The target was an esterase/lipase family protein from Heyndrickxia ginsengihumi.

Target sequence: MFLEEGVTIKVILIHGFNKTSKDMWTLENNLKQFGYECFSPDFELTYKEIEHSTAVLEEILEEMDTFHLKTDEKVHLIGHSTGGLVIRKLIANSKYVHKIGRLF

Starting nanobody, numbered sequentially along the chain: QVQLQESGGGLVQAGGSLRLSCAASGSFDGFIVNDWDRQAPGKQRELVATIFRRGRTFYADSVKGRFTISRDNAKNTVYLQMNSLKPEDTAVYYCNALVIFPDGMIAVYWGQGTQVTVSS

Folding the sequences together gives this model.
């Protein structure tokens, strides 16, 4: 465990095209056992455009920044396959980039 | 637990209008995303319209200029105003919502659908 007591690292898991949050379960379970707080939204990438999924992720970050993150706390993003494209699109244009910690 | 209930579907002649409603009940902190999707027989479900918490909207190209999504936060209700309806708009229309709870949990809920039938 690389966390200080009382600090829980938050991670959003972004699945790929033609997949769901279920495809992230093994990684999510492993991260949770190391004390991470994980969120695995379903992005419906099969029939929704990457721009839509990027906007959804931005709205999640807005909510977390306003109500769920402490000052200077960051959230980490892990994308699988097309989920990585969502992350790259977000980083290119979002004003919430400063709240993003690590990318995987 | 959140439940979504669609209403306002029915039979209408081409060129007509319908207003769909999607009312949410239950306890949650708020909507992050509200979508209207549709599925015609034998076709893949497709996105029709989205409204985000901050008011940004998306529309499918096939409905731009004819459909308008809106939300009444006091009633936890999302609307789809459908104007200039065409036979190809015939489908079951579903609402869904990405919601957040006070503990930070995020979940998606779906309504059961409402049939819209546009006759020529």
């Amino acid at each position: 465990m690389f966390l200080e007591e009382g600090v829980t690292i938050k991670v959003i898991l972004i699945h790929g095209f033609n997949k769901t949050s279920k495809d992230m379960w093994t990684l999510e379970n492993n991260l949770k056992q190391f004390g991470y707080e994980c969120f695995s939204p379903d992005f419906e990438l099969t029939y929704k455009e990457i721009e839509h999924s990027t906007a959804v992720l931005e709205e999640i970050l807005e909510e977390m920044d306003t109500f769920h993150l402490k000052t200077d706390e960051k959230v980490h993003l892990i994308g699988h396959s097309t989920g990585g494209l969502v992350i790259r699109k977000l980083i290119a244009n979002s004003k919430y980039v400063h709240k993003i910690g690590r990318l995987f | 637990q959140v439940q979504l209930q669609e209403s306002g579907g029915g039979l209408v002649q081409a060129g007509g209008s319908l207003r769909l409603s999607c009312a949410a009940s239950g306890s949650f902190d708020g909507f992050i995303v509200n979508d209207w999707d549709r599925q015609a027989p034998g076709k893949q479900r497709e996105l029709v319209a989205t409204i985000f918490r901050r008011g940004r909207t998306f529309y499918a190209d096939s409905v731009k200029g004819r459909f308008t999504i809106s939300r009444d936060n006091a009633k936890n209700t999302v609307y789809l105003q459908m104007n200039s309806l065409k036979p190809e708009d015939t489908a079951v229309y579903y609402c869904n919502a990405l919601v957040i709870f006070p503990d930070g949990m995020i979940a998606v809920y779906w309504g059961q659908g409402t049939q819209v039938t546009v006759s020529s």

Every structure and binding outcome described here was computed, not measured.

## Design 1: position 107

The starting nanobody, the first reference, was mutated from A to P at position 107 in CDR3, where alanine had no consistent target contact. For this mutation, predicted binding was higher, and the design became the reference.

Proline made no consistent contact either, while binder F58 lost target H52 and A55, and binder I100 lost target H68. The contacts did not explain the gain, though proline may have stiffened the loop.

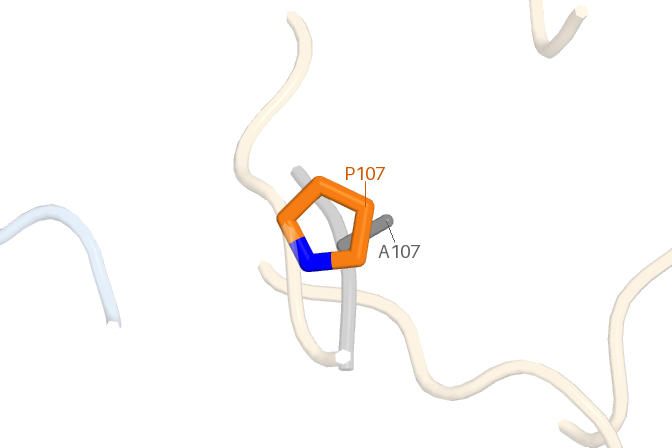
A to P at position 107, old side chain gray and new orange; target residues, blue in close-ups, were too distant to draw. Only one of the repeated predictions is pictured each time, with dashes for its possible hydrogen bonds; only those that persist from model to model count as bonds in the text.

## Design 2: positions 35, 50, 54 and 98

The mutations were D to G at position 35, T to F at 50, R to K at 54 and L to R at 98. Binder D35 had formed a salt bridge with target K48 and, like binder T50, a hydrogen bond to target H52. Binder R54 had paired with target E59 and E62, while L98 only grazed the target.

This design's predicted binding was far weaker than the reference's, and it was dropped. No reliable pose emerged. Removing both polar partners of target H52 may have contributed.

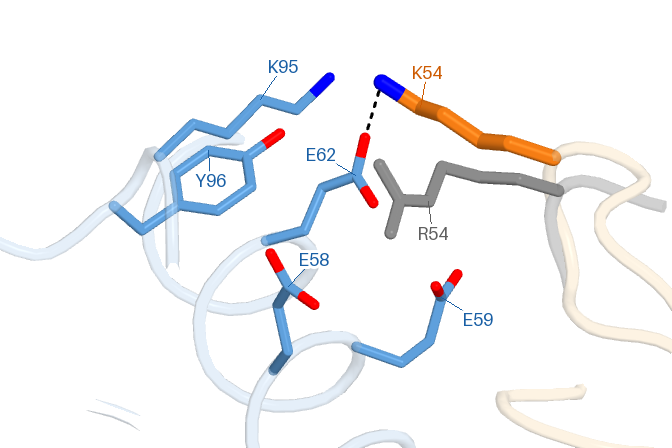
R to K at position 54, with target E58, E59, E62, K95 and Y96.

## Design 3: positions 52 and 98

F to L at position 52 came with L to Y at 98. Binder F52 had rested against target A55, V56 and E59, and binder L98 had grazed target D42, V56 and I60. Predicted direction of binding: downward. The reference stayed.

Binder Y98 packed against target D42 and V56, but binder L52 reached only target E59, and binder T50 lost its hydrogen bond. Leucine probably covered the helix less well than the ring had, although either mutation could have been responsible.

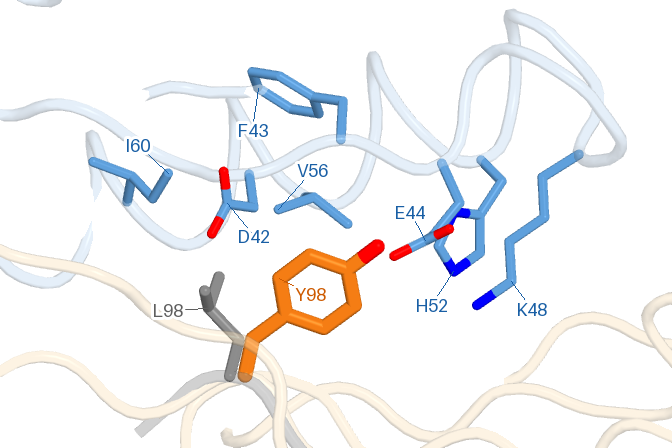
L to Y at position 98, with target D42, V56 and I60 among the surrounding residues.

## Design 4: positions 35 and 98

D to Y at position 35 replaced the partner of target K48 and H52, and L to P at 98 replaced a marginal contact. Adding these mutations was expected to weaken binding, and neither was kept.

Binder Y35 lay against the same two residues without the salt bridge or hydrogen bond, and binder P98 made no lasting contact. Packing may have been a poor substitute for charge pairing, or proline may have disturbed CDR3.

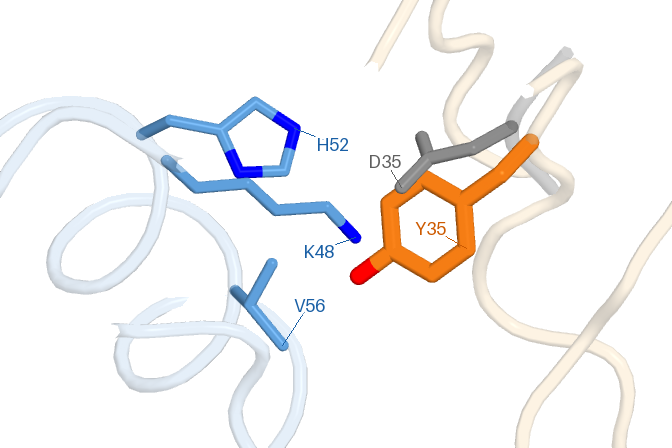
D to Y at position 35, with target K48, H52 and V56.

## Design 5: position 53

R to N at position 53 replaced a CDR2 arginine that had formed a salt bridge with target E63. For this mutation, predicted binding was steady, and the reference stayed.

Asparagine only brushed target E59 and E63. The bridge seemed dispensable, perhaps because exposed charges are already well satisfied by water.

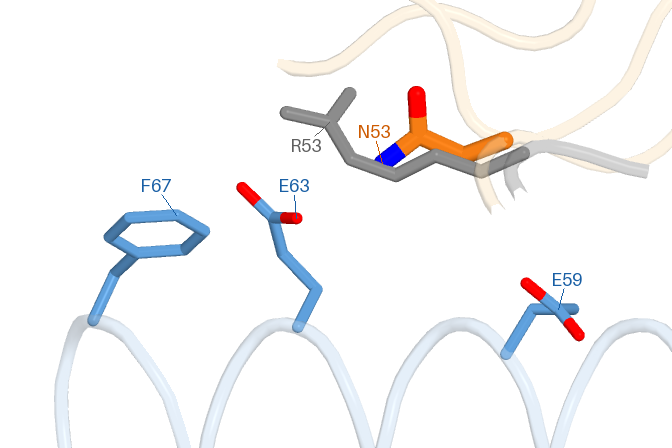
R to N at position 53, with target E59, E63 and F67.

## Design 6: positions 35, 52, 53 and 100

This design combined D to P at position 35, F to Y at 52, R to Y at 53 and I to L at 100. Binder D35 had held target K48 and H52, binder F52 had covered the helix, and binder R53 and I100 had met target E63.

Its modelled binding was much weaker than that of the reference, which stayed. With no dependable pose, the cause was unclear, though losing the acid at position 35 was again a candidate.

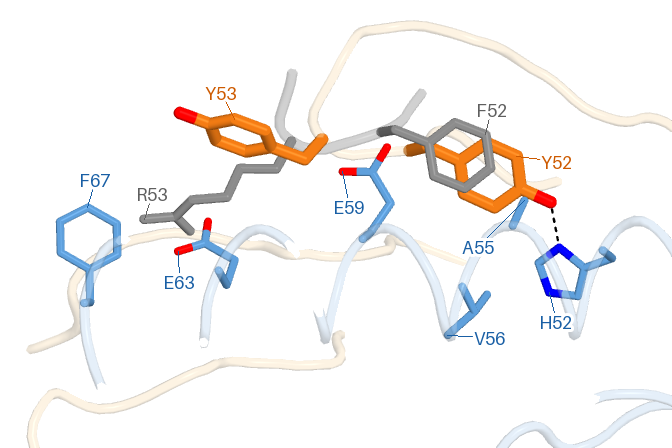
F to Y at position 52 and R to Y at 53, with target A55, V56, E59 and E63.

## Design 7: positions 32, 33, 52 and 98

The mutations were I to V at position 32, V to I at 33, F to L at 52 and L to S at 98. Binder I32 had touched target E59 and E63, while binder V33, F52 and, faintly, L98 had shared target V56. Predicted direction of binding: sharply downward. Nothing was kept.

The binder could not be placed reliably. Reshaping several nonpolar residues at once may have spoiled the fit around target V56.

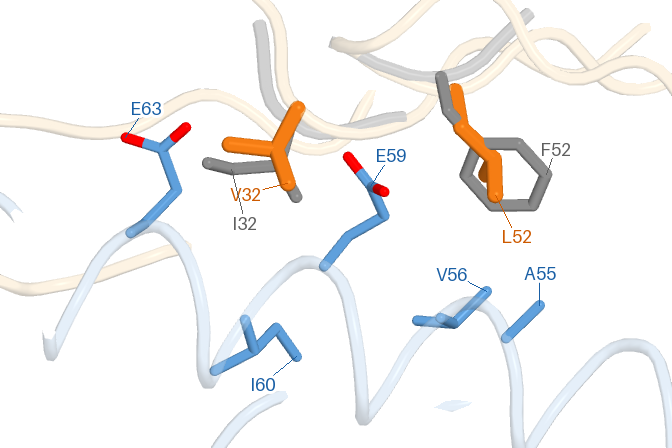
F to L at position 52 and I to V at 32, with target A55, V56, E59, I60 and E63.

## Design 8: position 106

I to M at position 106 changed a CDR3 residue that had sat against target F39 and I60. Adding it was expected to tighten binding, and this design became the reference.

Methionine kept both contacts and reached target P41, while its backbone hydrogen-bonded to the backbones of target S40 and D42. Binder V108 and W110 gained target E44, and binder N96 gained target K48, as framework contacts with target Y47 disappeared. The flexible, unbranched side chain probably let CDR3 settle along the edge of the target's strand.

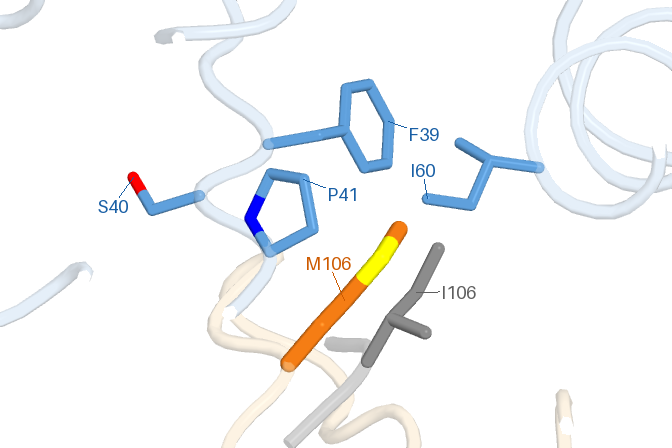
I to M at position 106, with target F39, S40, P41 and I60.

## Design 9: position 32

I to L at position 32 altered a CDR1 residue that by now only skimmed target E59 and I60. For this mutation, computed binding was about the same, and it was not kept.

Leucine leaned on target E63 instead, apparently trading one modest contact for another.

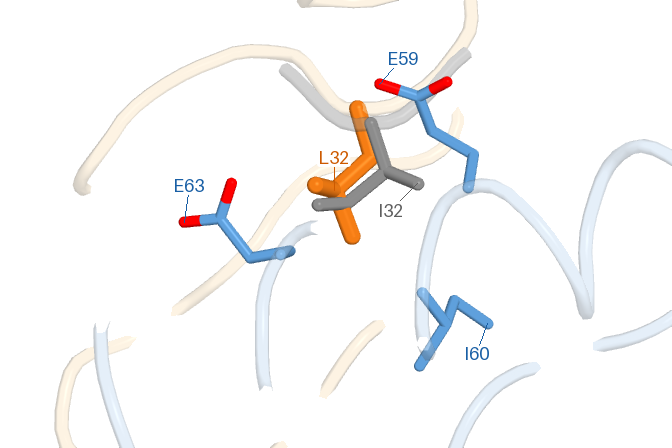
I to L at position 32, with target E59, I60 and E63.

## Design 10: positions 32, 58, 105 and 108

I to L at position 32 returned with F to M at 58, M to A at 105 and V to I at 108. Binder I32 had made slight contact and F58 nothing consistent. Binder M105 had touched target W25, and binder V108 target D42 and E44.

This design's predicted binding was stronger than the reference's, and all four mutations were carried forward. Binder I108 retained valine's packing and backbone hydrogen bond, binder L32 met target E63, and the other two made only glancing contacts. Binder L47 gained target K48 and H52, while binder N96 and W110 lost their hydrogen bonds. No single mutation could be credited.

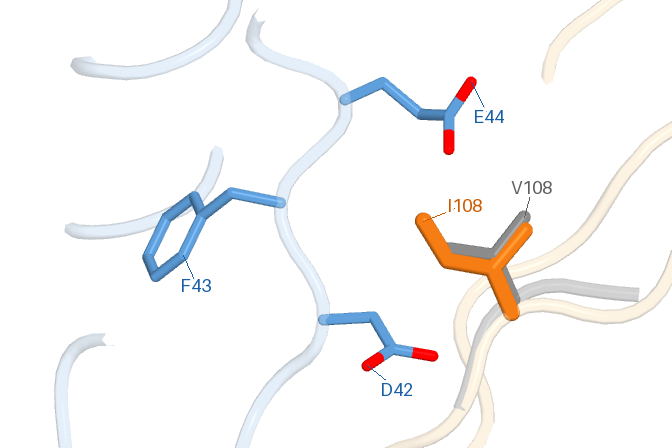
V to I at position 108, with target D42, F43 and E44.

## Design 11: positions 54 and 104

R to G at position 54 was paired with G to P at 104. Binder R54 had formed salt bridges with target E59 and E63 and lain against E62, and binder G104 had bonded to the backbone of target S40. Predicted direction of binding: steeply downward. The reference stayed.

Binder P104 preserved the backbone bond, but binder G54 scarcely reached target E59. Taking arginine away from this acidic patch was the likelier cause.

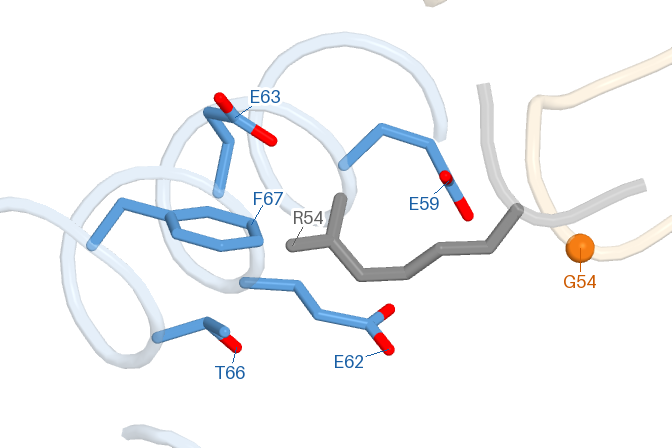
R to G at position 54, with target E59, E62 and E63.

## Design 12: positions 53 and 56

The mutations were R to N at position 53 and R to E at 56, both in CDR2. Binder R53 had engaged target E59 and E63, while binder R56 had grazed target A55 and E58. Adding the pair was expected to make binding tighter, and the design became the reference.

Binder N53 kept the backbone hydrogen bond to target E59, binder E56 had no regular partner, and binder I100 gained packing against target E63. The contacts did not readily explain the gain, but this acidic surface evidently did not reward every positive charge.

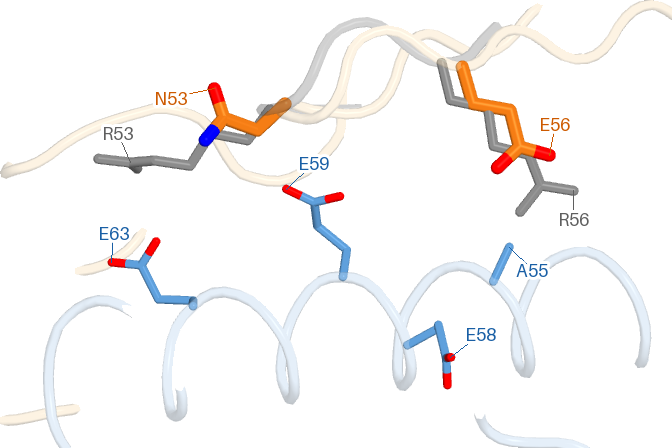
R to N at position 53 and R to E at 56, with target A55, E58, E59 and E63.

## Design 13: positions 30 and 96

G to H at position 30 came with N to S at 96. Binder G30 had lacked a stable contact, and binder N96 had brushed target E44 and K48. For these mutations, predicted binding was steady, and neither was kept.

Binder H30 hydrogen-bonded to target E63, while binder L98 lost target I60. These changes may have been minor or may have cancelled.

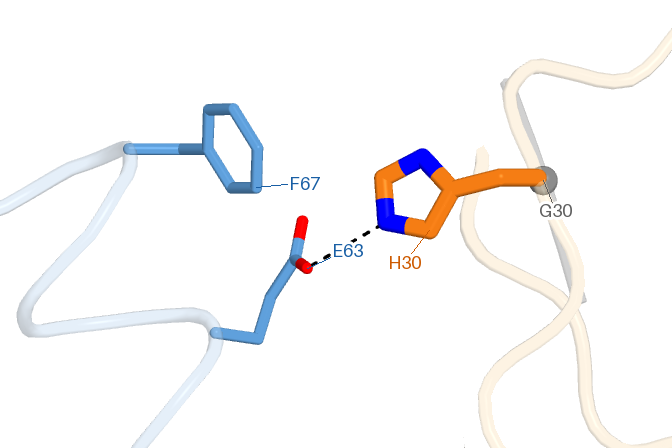
G to H at position 30, with target E63 and F67.

## Design 14: positions 30 and 100

G to H at position 30 was combined with I to L at 100. Of the old residues, only isoleucine had a regular partner, target E63. This design's computed binding was on par with that of the reference, which stayed.

Binder H30 again bonded to target E63, and binder L100 only skimmed target E63 and H68. Once more, an extra hydrogen bond brought no net gain.

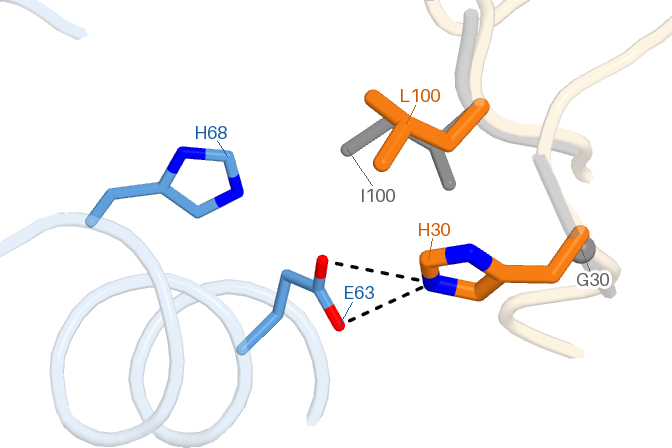
I to L at position 100 and G to H at 30, with target E63 and H68.

## Design 15: positions 32, 52, 98 and 108

The mutations were L to D at position 32, F to Y at 52, L to F at 98 and I to A at 108. In that order, the old residues had contacted target E63, the helix around V56, I60, and the loop at D42 and E44. Predicted direction of binding: strongly downward. All were dropped.

No trustworthy pose was obtained. An aspartate facing the target's glutamates was one plausible cause, and reduced packing at binder position 108 another.

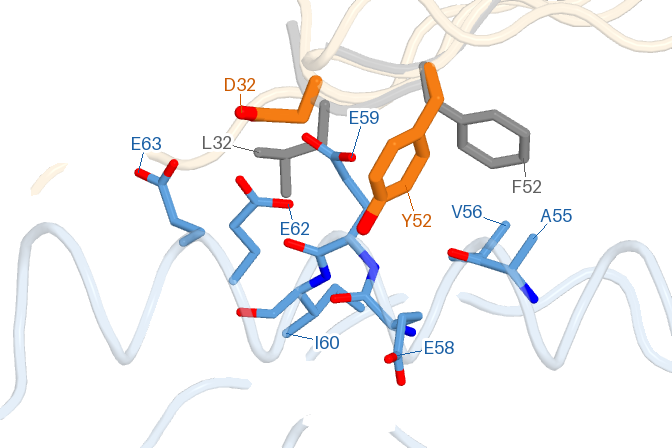
F to Y at position 52 and L to D at 32, overlaid on the reference pose, with target A55, V56, E59 and E63.

## Design 16: positions 32 and 54

L to F at position 32 accompanied R to H at 54. Binder L32 had touched target E63, and binder R54 had engaged target A55, E59 and E62. Adding these mutations was expected to weaken binding greatly, and the reference stayed.

Binder F32 spread across target E59, I60 and E63. Binder H54 held only target E62, and binder E56 came close to the like-charged target E59. Shorter and mostly neutral, histidine probably could not replace arginine, although the ring at position 32 may also have cost something.

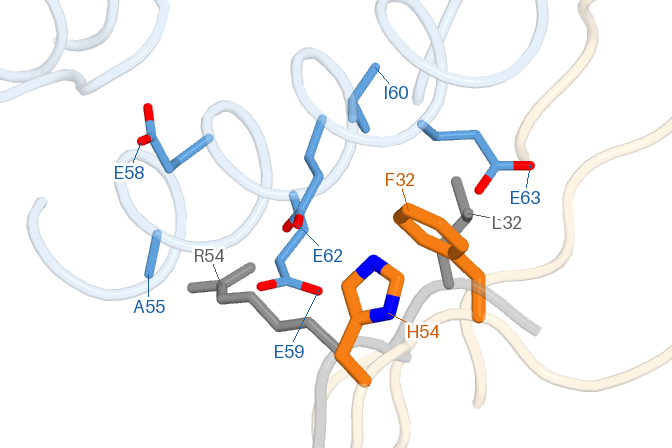
R to H at position 54 and L to F at 32, with target A55, E59, I60, E62 and E63.

## Design 17: positions 32 and 105

L to Y at position 32 came with A to T at 105. Binder L32 had rested on target E63, and binder A105 had grazed target S40. For this pair, predicted binding was far lower, and neither was kept.

Binder Y32 touched target I60 and E63, while binder L98 and I100 lost those same partners. Threonine still only grazed target S40. The ring may have crowded out CDR3, though its effect was not isolated.

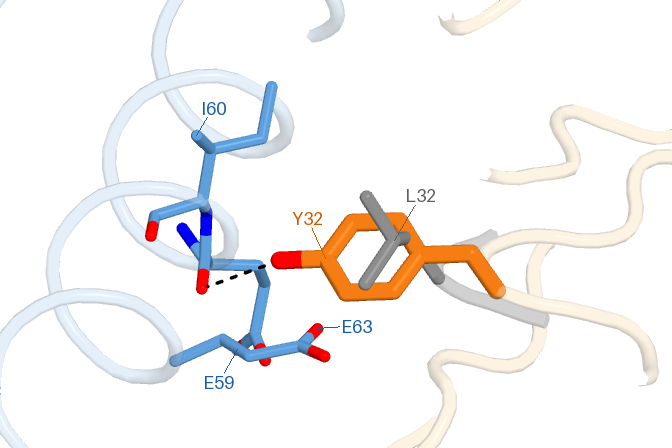
L to Y at position 32, with target E59, I60 and E63.

## Design 18: position 54

R to G at position 54 was made alone. The arginine had formed a salt bridge with target E59, hydrogen-bonded to the backbone of target A55 and lain against target E62. This design's predicted binding was far weaker than the reference's, and it was dropped.

Glycine hardly reached target E59, the pose shifted, and binder T50, L98 and M106 each lost a contact. The arginine appeared to anchor the whole interface, though glycine's flexibility may have added to the loss.

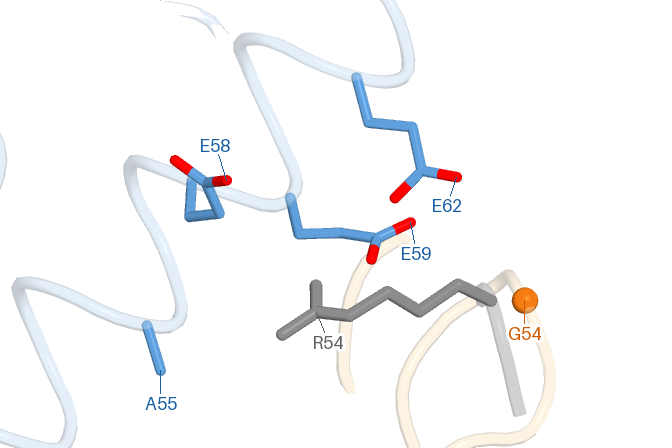
R to G at position 54, with target A55, E58, E59 and E62.

## Design 19: positions 35, 98, 100 and 107

The mutations were D to R at position 35, L to K at 98, I to V at 100 and P to E at 107. Binder D35 had held target K48 and H52, and the others had touched target I60, E63 and, faintly, D42, respectively. Predicted direction of binding: sharply downward. The reference stayed.

No pose was reliable enough to interpret. New positive charges near target K48 and nonpolar I60 may have been unfavorable.

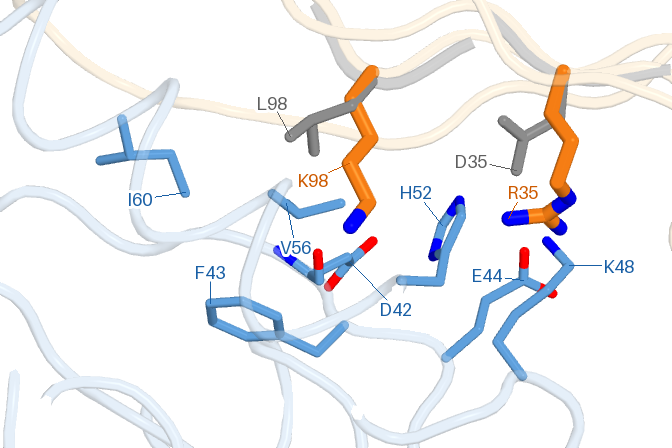
D to R at position 35 and L to K at 98, overlaid on the reference pose, with target E44, K48, H52, V56 and I60.

## The best design

Design 12 was the best overall, with far stronger predicted binding than the start and a confidently modelled interface. Its new residues were L32, N53, E56, M58, A105, M106, P107 and I108.

Final sequence: QVQLQESGGGLVQAGGSLRLSCAASGSFDGFLVNDWDRQAPGKQRELVATIFNRGETMYADSVKGRFTISRDNAKNTVYLQMNSLKPEDTAVYYCNALVIFPDGAMPIYWGQGTQVTVSS

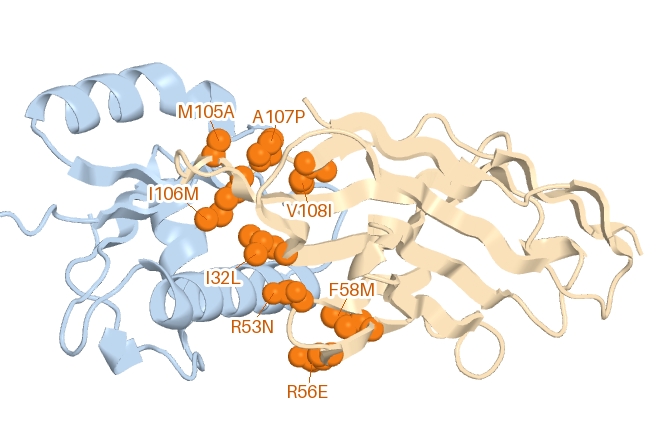
The final complex, target pale blue and binder pale orange, with side chains that differ from the start as orange spheres.

## What the predictions favored

Against the target's acidic helix, the predictions favored arginine at binder position 54, long enough to pair with target E59 and pack along E62. Arginines at binder positions 53 and 56 were dispensable. The helix's nonpolar face, target A55, V56 and I60, was covered by binder V33, F52 and L98, while acidic binder D35 met target K48 and H52. Every design that changed position 35, 52 or 98 fared worse, though always with other mutations present.

Along the target's strand and adjoining loop, the predictions favored flexible, nonpolar methionine at binder position 106 and proline at 107, each supported by a single mutation. The backbones of binder G104, M106 and I108 supplied hydrogen bonds to target S40 and D42.

The clearest thing to avoid was removing binder R54. Less directly, the predictions disfavored losing the acid at binder position 35, shrinking the ring at 52, or placing a charge at 98. At binder position 32, they favored leucine or isoleucine over an aromatic or acidic side chain.